The surface this nanobody covered on its target, a thioredoxin-dependent peroxiredoxin, took in a loop near the N-terminus, the end of an acidic helix, the neighbouring strands and the C-terminal tail. All structures and outcomes here are model predictions, and none was measured in an experiment.

Target sequence: MKSAPAFSLKNQDSKMVSLSDYDGQWLLLYFYPKDDTPGCTKEACNFRDWKEYLAEKGLEVVGISKDSPQSHSKFAQKHKLNFTLLSDPDAVVIKAYEAYGEKKMFGKTYLGIKRNSYLIDPKGQIVKSYLNVNPSKHISEITKDFENFIQN

Starting nanobody: QVQLVESGGGLVQAGGSLRLSCAASGFTFRIIVMGWYRQAPGKEREFVAAINDSSGRAYYADSVKGRFTISRDNAKNTVYLQMNSLKPEDTAVYYCAVRARTSSTGTSYRKYWGQGTQVTVSS

Computed backbone of the complex, before any changes:
Amino acid sequence: MKSAPAFSLKNQDSKMVSLSDYDGQWLLLYFYPKDDTPGCTKEACNFRDWKEYLAEKGLEVVGISKDSPQSHSKFAQKHKLNFTLLSDPDAVVIKAYEAYGEKKMFGKTYLGIKRNSYLIDPKGQIVKSYLNVNPSKHISEITKDFENFIQN
Amino acid sequence: QVQLVESGGGLVQAGGSLRLSCAASGFTFRIIVMGWYRQAPGKEREFVAAINDSSGRAYYADSVKGRFTISRDNAKNTVYLQMNSLKPEDTAVYYCAVRARTSSTGTSYRKYWGQGTQVTVSS
């Protein structure tokens, strides 16, 4: 297990949110490239739809991208998202979680945000990493894994 | 108005026990986590233990695991920290902390802190 890199970032209401705010809480921290694009919207809407179930089991969901707090606010309002989105415009936190790097499109290499997720326990330790996730499959994957973690 | 009132601190000899209490009142919206932190002179405040309201599970810092037990009285909205086998390094001000919603829905949360209670463990 690895200590989760600390963060202190503005949410969609421009209020600061820190990793230590989640002490004693299971946290799924997910990184996504950009607000209001098809894959990112699908992923966010899946988390929205499962939010109350996950919260009942004790798992909080937080998303991070480079988008501004204002963009996050519009994205959340448009899709009625019910969980926290954090703004990392300089990709400092994204890089600390190793969710930034080379990607390929049409044979060209560019730098971008990788669609990674991290399951963080109540003591701030990363217990599982999900790299380059498929938005369509990710919610069921997380739900199964999390339920196994809390049973023991 | 939100209030967190700690009690049960004091002076105790090494190997002894204390039970801390934190009575939480004035919360309009759902409490998510209740817990304890501590701060020794010249050190940063550190996590001690927490209990998650939804799952009911307790979590402990490695330094206190097996010696401290956190529990909650659902009827009184009170969280307890039973501290056994106390050591001089457990000497600190102990703070109750609660993370709770600030609205009936949405993503608005706040962490509330008590004023602290001194625990002193003499050798």
């Amino acid at each position: 297990m690895k200590s989760a890199p600390a963060f202190s970032l503005k949410n969609q209401d421009s209020k600061m949110v820190s990793l230590s705010d989640y002490d004693g809480q299971w946290l799924l921290l997910y990184f996504y490239p950009k607000d209001d694009t098809p894959g990112c919207t699908k992923e966010a809407c899946n988390f929205r739809d499962w939010k109350e179930y996950l919260a009942e089991k004790g798992l909080e969901v937080v998303g991070i991208s480079k988008d501004s707090p204002q963009s996050h606010s519009k994205f959340a309002q448009k899709h009625k998202l019910n969980f926290t989105l954090l703004s990392d415009p300089d990709a400092v936190v994204i890089k600390a979680y190793e969710a930034y790097g080379e990607k390929k499109m049409f044979g060209k290499t560019y730098l971008g945000i990788k669609r990674n997720s991290y399951l963080i326990d109540p003591k701030g330790q990363i217990v599982k990493s999900y790299l380059n996730v498929n938005p369509s499959k990710h919610i069921s994957e997380i739900t199964k894994d999390f339920e196994n973690f809390i049973q023991n | 108005q939100v209030q967190l009132v700690e009690s049960g601190g004091g002076l105790v000899q090494a190997g002894g026990s204390l039970r801390l209490s934190c009575a939480a009142s004035g919360f309009t919206f759902r409490i998510i986590v209740m817990g304890w932190y501590r701060q020794a002179p010249g050190k940063e405040r550190e996590f001690v233990a927490a209990i998650n309201d939804s799952s009911g599970r307790a979590y402990y810092a490695d330094s206190v695991k097996g010696r401290f037990t956190i529990s909650r009285d659902n009827a009184k909205n009170t969280v307890y920290l039973q501290m056994n086998s106390l050591k001089p390094e457990d000497t600190a001000v102990y703070y109750c902390a609660v993370r709770a919603r600030t609205s009936s829905t949405g993503t608005s949360y706040r962490k509330y802190w008590g004023q602290g209670t001194q625990v002193t463990v003499s050798s």

Numbering runs sequentially along each chain, not by an antibody scheme. Every swap was made in the binder, and each candidate was built from and compared with the best design so far, called the reference. At the start, the binder's framework residues Tyr37 and Phe47 lay against target Asp23, and its Asp62 formed a salt bridge with target Lys123.

Arg57Asn replaced a CDR2 arginine that packed against target Ile150 and hydrogen-bonded to its backbone. The candidate ranked lower and had no reliable placement on the target. Asparagine was probably too short to reach the tail as arginine had.

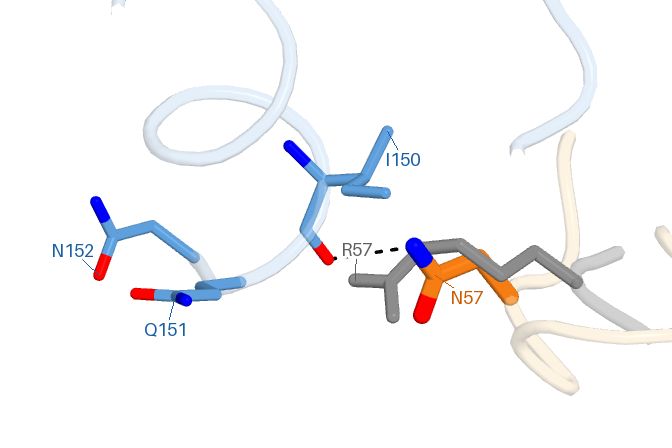
Arg57Asn beside target Ile150, Gln151 and Asn152, with the old side chain gray, the new one orange and the target's residues blue. These views use one predicted model apiece and draw its polar contacts as dashes; the description keeps to bonds found in a majority of the models.

Ala50Gln+Arg101Lys changed a CDR2 alanine that grazed target Gly24 and a CDR3 arginine that sat near the like charge of target Lys51. Together they were predicted to destabilize the complex greatly, and the binding mode became uncertain. Glutamine may have crowded the target loop, while lysine kept the positive charge, but neither swap was tested alone.

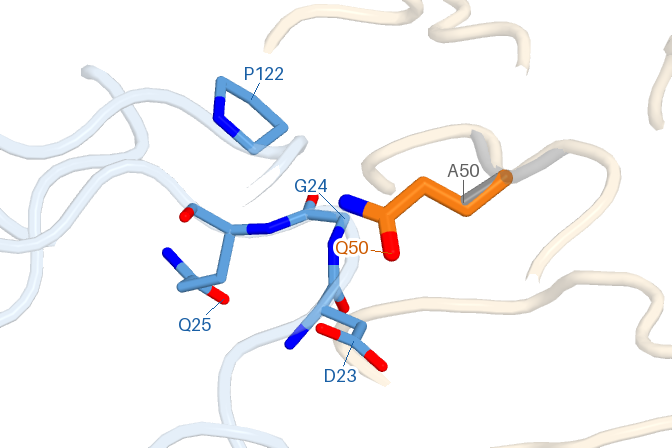
Ala50Gln, laid onto the reference's pose, with target Asp23, Gly24, Gln25 and Pro122.

In CDR2, Ser54Val altered a residue that hydrogen-bonded to the backbone of target Ala55 and rested against Glu56. This candidate ranked lower, with no dependable pose. Valine has no hydroxyl, so it probably gave up the bond to the end of the helix.

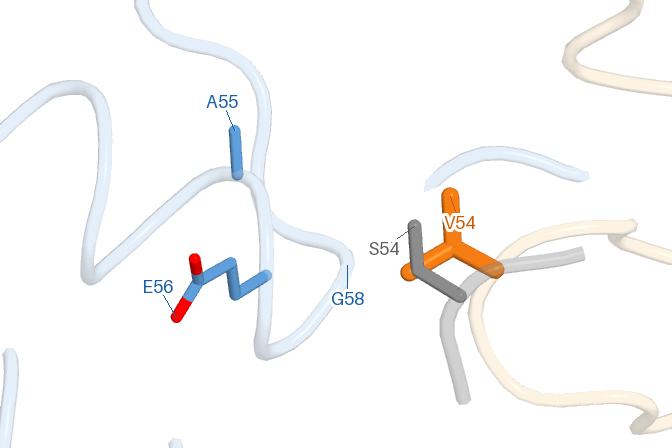
Ser54Val with target Ala55, Glu56 and Gly58.

Arg30Gly removed a CDR1 side chain that had no consistent contact with the target. The swap was predicted to destabilize the complex, and no clear docking emerged. The contacts did not explain this, though a positive charge may have helped at a distance from the acidic helix.

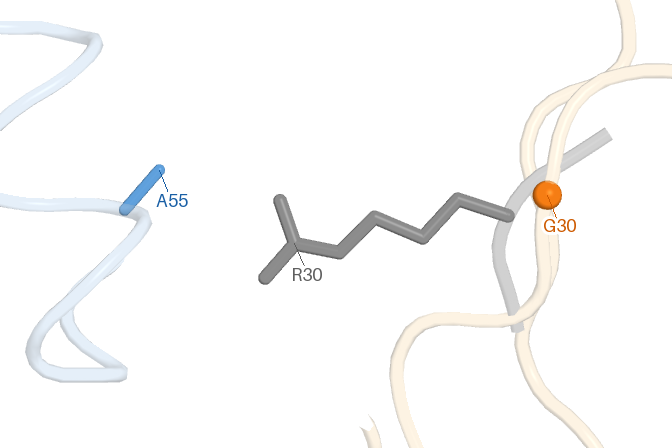
Arg30Gly near target Ala55.

Tyr59Trp enlarged a CDR2 ring that hydrogen-bonded to target Trp26 and lay against Pro122. It ranked far lower, and the binder could not be placed with confidence. The indole lacks tyrosine's hydroxyl and may also have been too broad for the space.

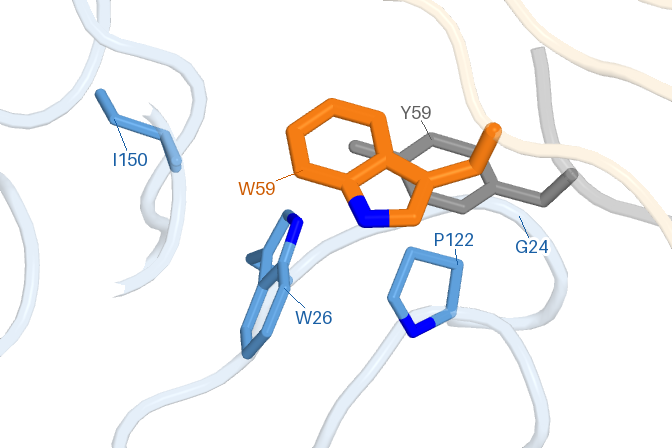
Tyr59Trp with target Gly24, Trp26, Pro122 and Ile150.

Arg30Tyr put an aromatic ring in place of the CDR1 arginine, which still had no steady partner. The candidate ranked lower and its pose was unresolved. With both a tiny and a large neutral residue faring this way, charge seemed a likelier cause than size.

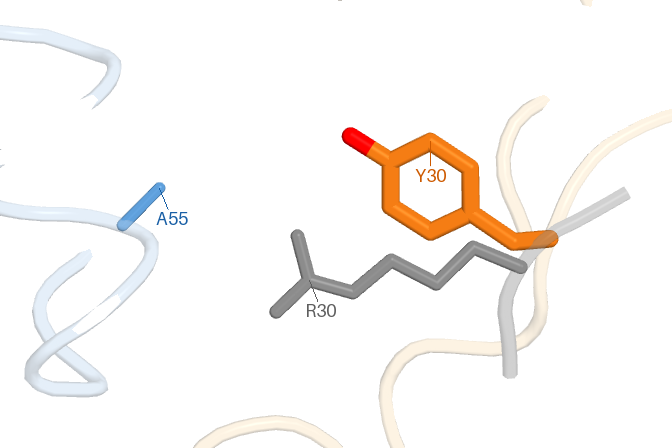
Arg30Tyr near target Ala55.

Ala50Ser added a hydroxyl to the alanine that only brushed target Gly24. The swap was predicted to stabilize the complex greatly, and the candidate became the reference. Ser50 packed on Gly24 and hydrogen-bonded to its backbone, probably because a small polar group could approach main chain left exposed by glycine.

The pose shifted too. Binder Ile32 met target Glu56, binder Asn52 bonded to the backbone of target Lys57, and binder Tyr37 moved its hydrogen bond to the backbone of target Asp23. The binder's Val33 and Arg99 let go of target Gln25 and Asp21, respectively. The gain may therefore have reflected the whole reseating.

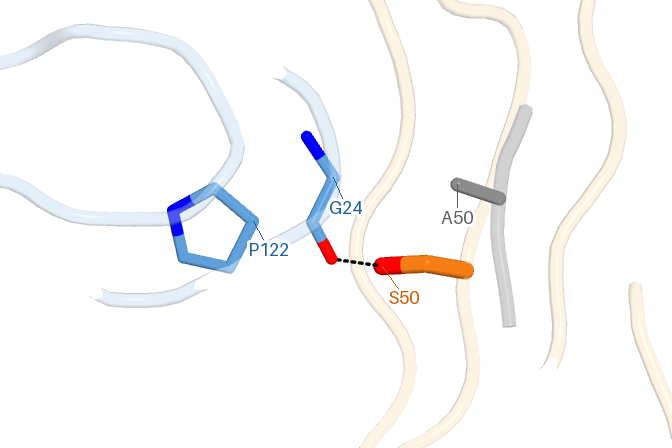
Ala50Ser with target Gly24 and Pro122.

Arg57Asn was tried on this reference, where the arginine hydrogen-bonded to the backbones of target Phe149 and Asn152. It ranked far lower, without a trustworthy pose. In both seatings, the tail appeared to need a long hydrogen-bond donor.

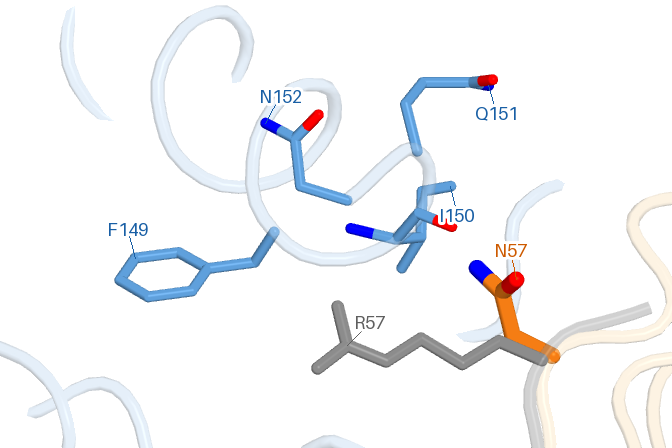
Arg57Asn, laid onto the reference's pose, with target Phe149, Ile150, Gln151 and Asn152.

Tyr109Ser trimmed a CDR3 ring that lay across target Lys51, Ala55 and Glu56 and hydrogen-bonded to Glu56. The result ranked lower. Ser109 merely skimmed target Glu60, and although a few contacts formed elsewhere, binder Ile32 left target Glu56 and binder Arg99 lost its salt bridge to Glu60. A hydroxyl evidently was not enough without the ring's reach and packing surface.

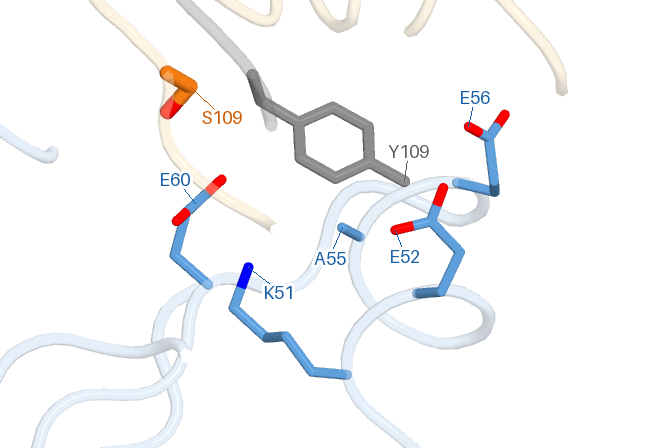
Tyr109Ser with target Lys51, Glu52, Ala55, Glu56 and Glu60.

Asn52Arg lengthened the CDR2 side chain that bonded to the backbone of target Lys57. A large destabilization was predicted, and the binder found no convincing position. A long cation may have fitted poorly in this space, close to the target's lysine.

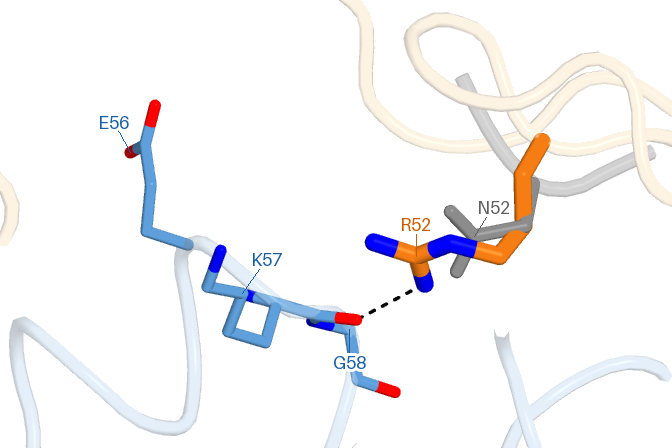
Asn52Arg with target Glu56, Lys57 and Gly58.

Arg30Ser+Ser50Met replaced an arginine that by now formed a salt bridge with target Glu56, along with the serine bonded to target Gly24. The pair ranked far lower and left the pose in doubt. Serine could not supply the charge, nor methionine the hydroxyl, so either swap could have been responsible.

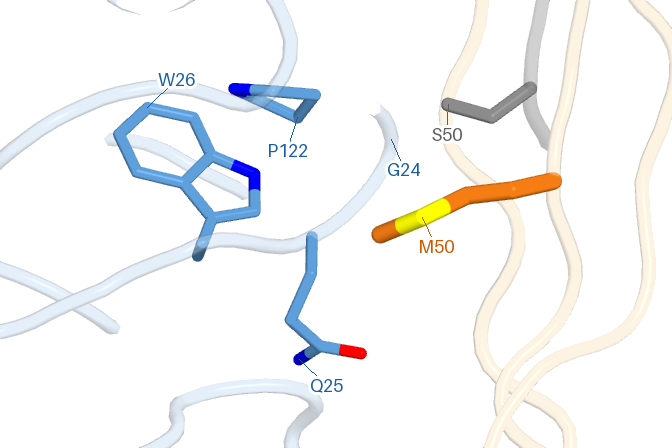
Ser50Met with target Gly24, Gln25, Trp26 and Pro122.

Arg30Ser alone changed the partner of target Glu56 while keeping binder Ser50. It too ranked far lower, with no settled pose. This swap was thus sufficient for a large drop, probably through the lost charge, and the methionine's own effect remained unknown.

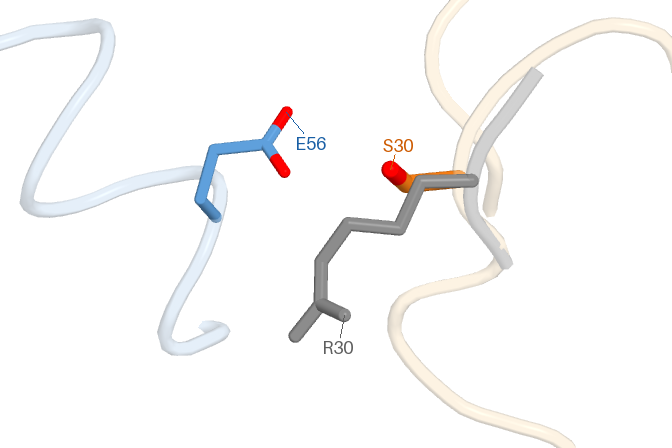
Arg30Ser, laid onto the reference's pose, with target Glu56.

Asp53Trp exchanged a CDR2 aspartate that had no lasting target contact for a large aromatic residue. The candidate ranked higher and was carried forward. Trp53 had no lasting contact either. Binder Arg30 gained packing on target Glu56, while binder Thr107 and Tyr109 drew away from target Lys51 and Thr107 lost a hydrogen bond to target Asn82. These changes did not clearly explain the gain, which may have come from removing a negative charge or reshaping the loop.

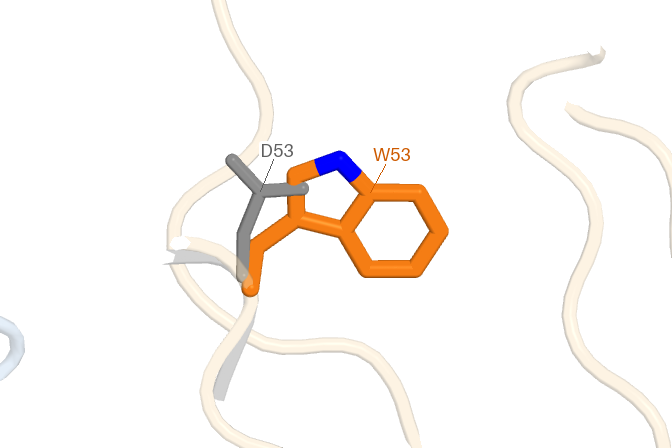
Asp53Trp, with no target residue close enough to be drawn.

Arg30Pro+Tyr59Phe changed the arginine that packed and paired with target Glu56 and the tyrosine that rested on target Trp26 and Pro122. The combination was predicted to be strongly destabilizing, and its placement was unreliable. Every earlier replacement of Arg30 had ranked lower, so proline was a plausible cause, and the cost of losing the tyrosine hydroxyl could not be separated out.

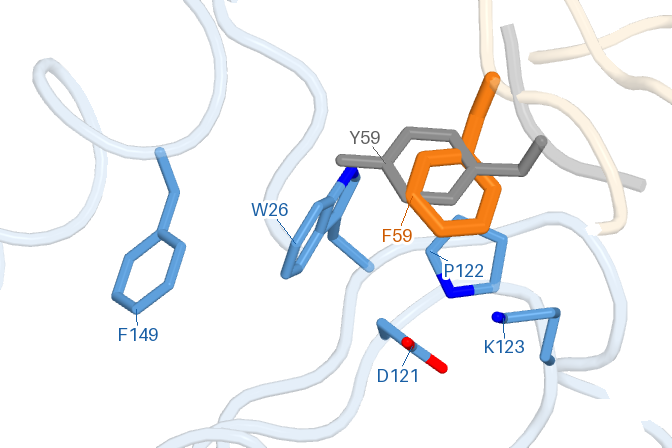
Tyr59Phe with target Trp26, Asp121, Pro122, Lys123 and Phe149.

Ser50Tyr+Arg57Asn altered both the serine on target Gly24 and the arginine that bonded to the backbones of target Phe149 and Asn152. This candidate ranked far lower and yielded no credible pose. Tyrosine was probably too bulky for the loop, but Arg57Asn alone had already caused a large drop in an earlier reference.

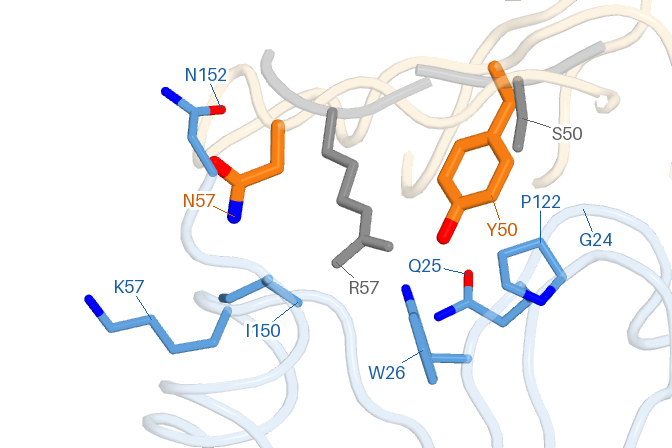
Ser50Tyr+Arg57Asn with target Gly24, Gln25, Trp26, Lys57, Pro122, Ile150 and Asn152.

Asn52Leu+Thr107Val made two polar residues hydrophobic: the asparagine bonded to the backbone of target Lys57, and a CDR3 threonine resting on target Glu52. The pair was predicted to stabilize the complex and became the reference. Leu52 packed against target Ile150, while Val107 kept the contact with Glu52. Binder Ser55 traded its hydrogen bond to target Ile150 for one to Asn152, and binder Arg57 and Tyr59 gained hydrogen bonds to target Gln151 and Trp26, respectively. A compact nonpolar residue plausibly suited Ile150, though neither swap could be credited alone.

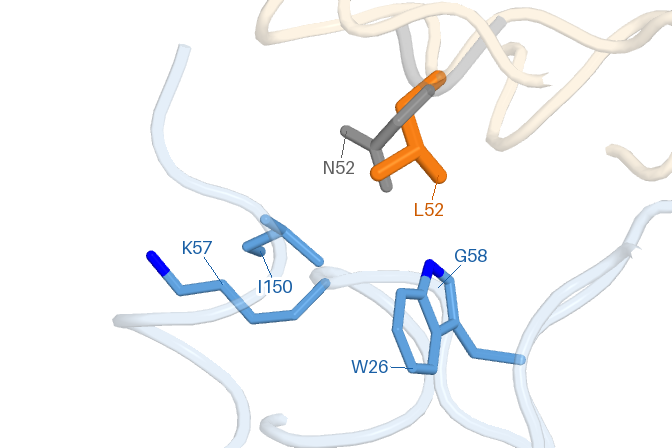
Asn52Leu with target Trp26, Lys57, Gly58 and Ile150.

Ile32Phe+Arg101Gln replaced a CDR1 isoleucine lying on target Glu56 and an arginine that now formed salt bridges with target Glu52 and Glu56. The candidate ranked lower. Phe32 packed on target Ala55 as well as Glu56, but Gln101 held no steady contact and binder Tyr109 lost its bond to Glu56. Binder Arg30 picked up a salt bridge to Glu52, apparently without making up the difference. The missing charge was a likely cause, although the two swaps were not separated.

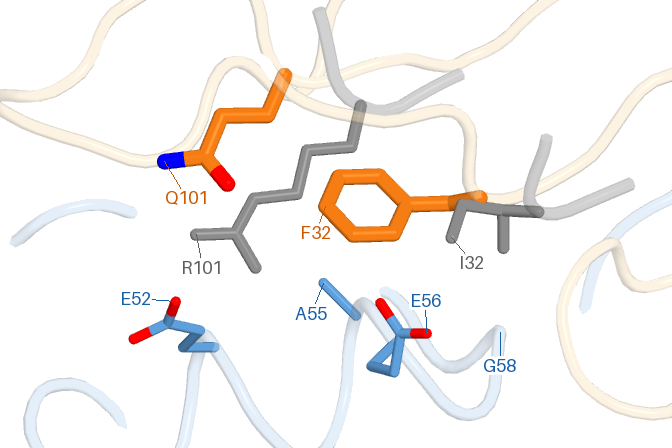
Ile32Phe+Arg101Gln with target Glu52, Ala55, Glu56 and Gly58.

Lys111Arg changed a CDR3 lysine that lightly touched target Asp21, Asp23 and Gln25. The ranking was essentially unchanged, and the reference kept its lysine. Arg111 hydrogen-bonded to the backbones of Asp21 and Asp23, and binder Arg99 reached target Gln25, but binder Phe47 came off target Pro122. The new bonds may have been offset by the lost packing, or may have added little over bonds to water.

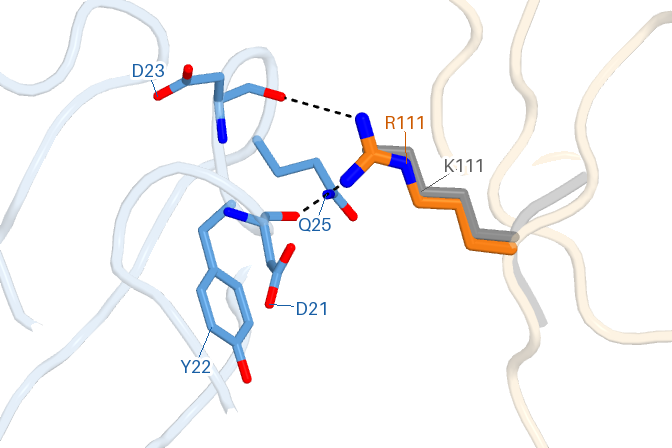
Lys111Arg with target Asp21, Tyr22, Asp23 and Gln25.

The best design overall carried Ala50Ser+Asn52Leu+Asp53Trp+Thr107Val. It ranked far higher than the starting nanobody, and its interface was predicted with confidence.

Final sequence: QVQLVESGGGLVQAGGSLRLSCAASGFTFRIIVMGWYRQAPGKEREFVASILWSSGRAYYADSVKGRFTISRDNAKNTVYLQMNSLKPEDTAVYYCAVRARTSSTGVSYRKYWGQGTQVTVSS

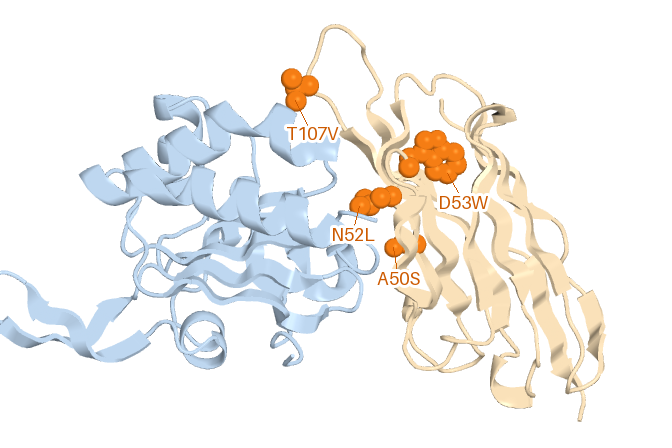
The whole final complex, with the target pale blue, the binder pale orange and the side chains that differ from the start as orange spheres.

The predictions favored a small hydrogen-bonding residue at binder position 50, against target Gly24, with binder Tyr37 and Phe47 on the same loop. They favored positive charge facing the target's acidic side: binder Arg30 paired with Glu56, Arg101 with Glu52 and Glu56, and Arg99 with Glu60, while binder Tyr109 covered Ala55 and Glu56. At the target's tail, the preferred design used binder Arg57 to reach the backbone and Leu52 to pack on Ile150. Nearby, binder Tyr59 lay on target Trp26 and Pro122, and binder Asp62 paired with target Lys123. Binder Trp53 helped without a steady contact, and Val107 was supported only in combination with Leu52.

The predictions argued against neutralizing binder Arg30, shortening Arg57 or Tyr109, and placing arginine at position 52, tryptophan at 59 or, in the starting pose, valine at 54. Bulk at position 50 and loss of charge at 101 also looked unfavorable, though both were seen only alongside other swaps.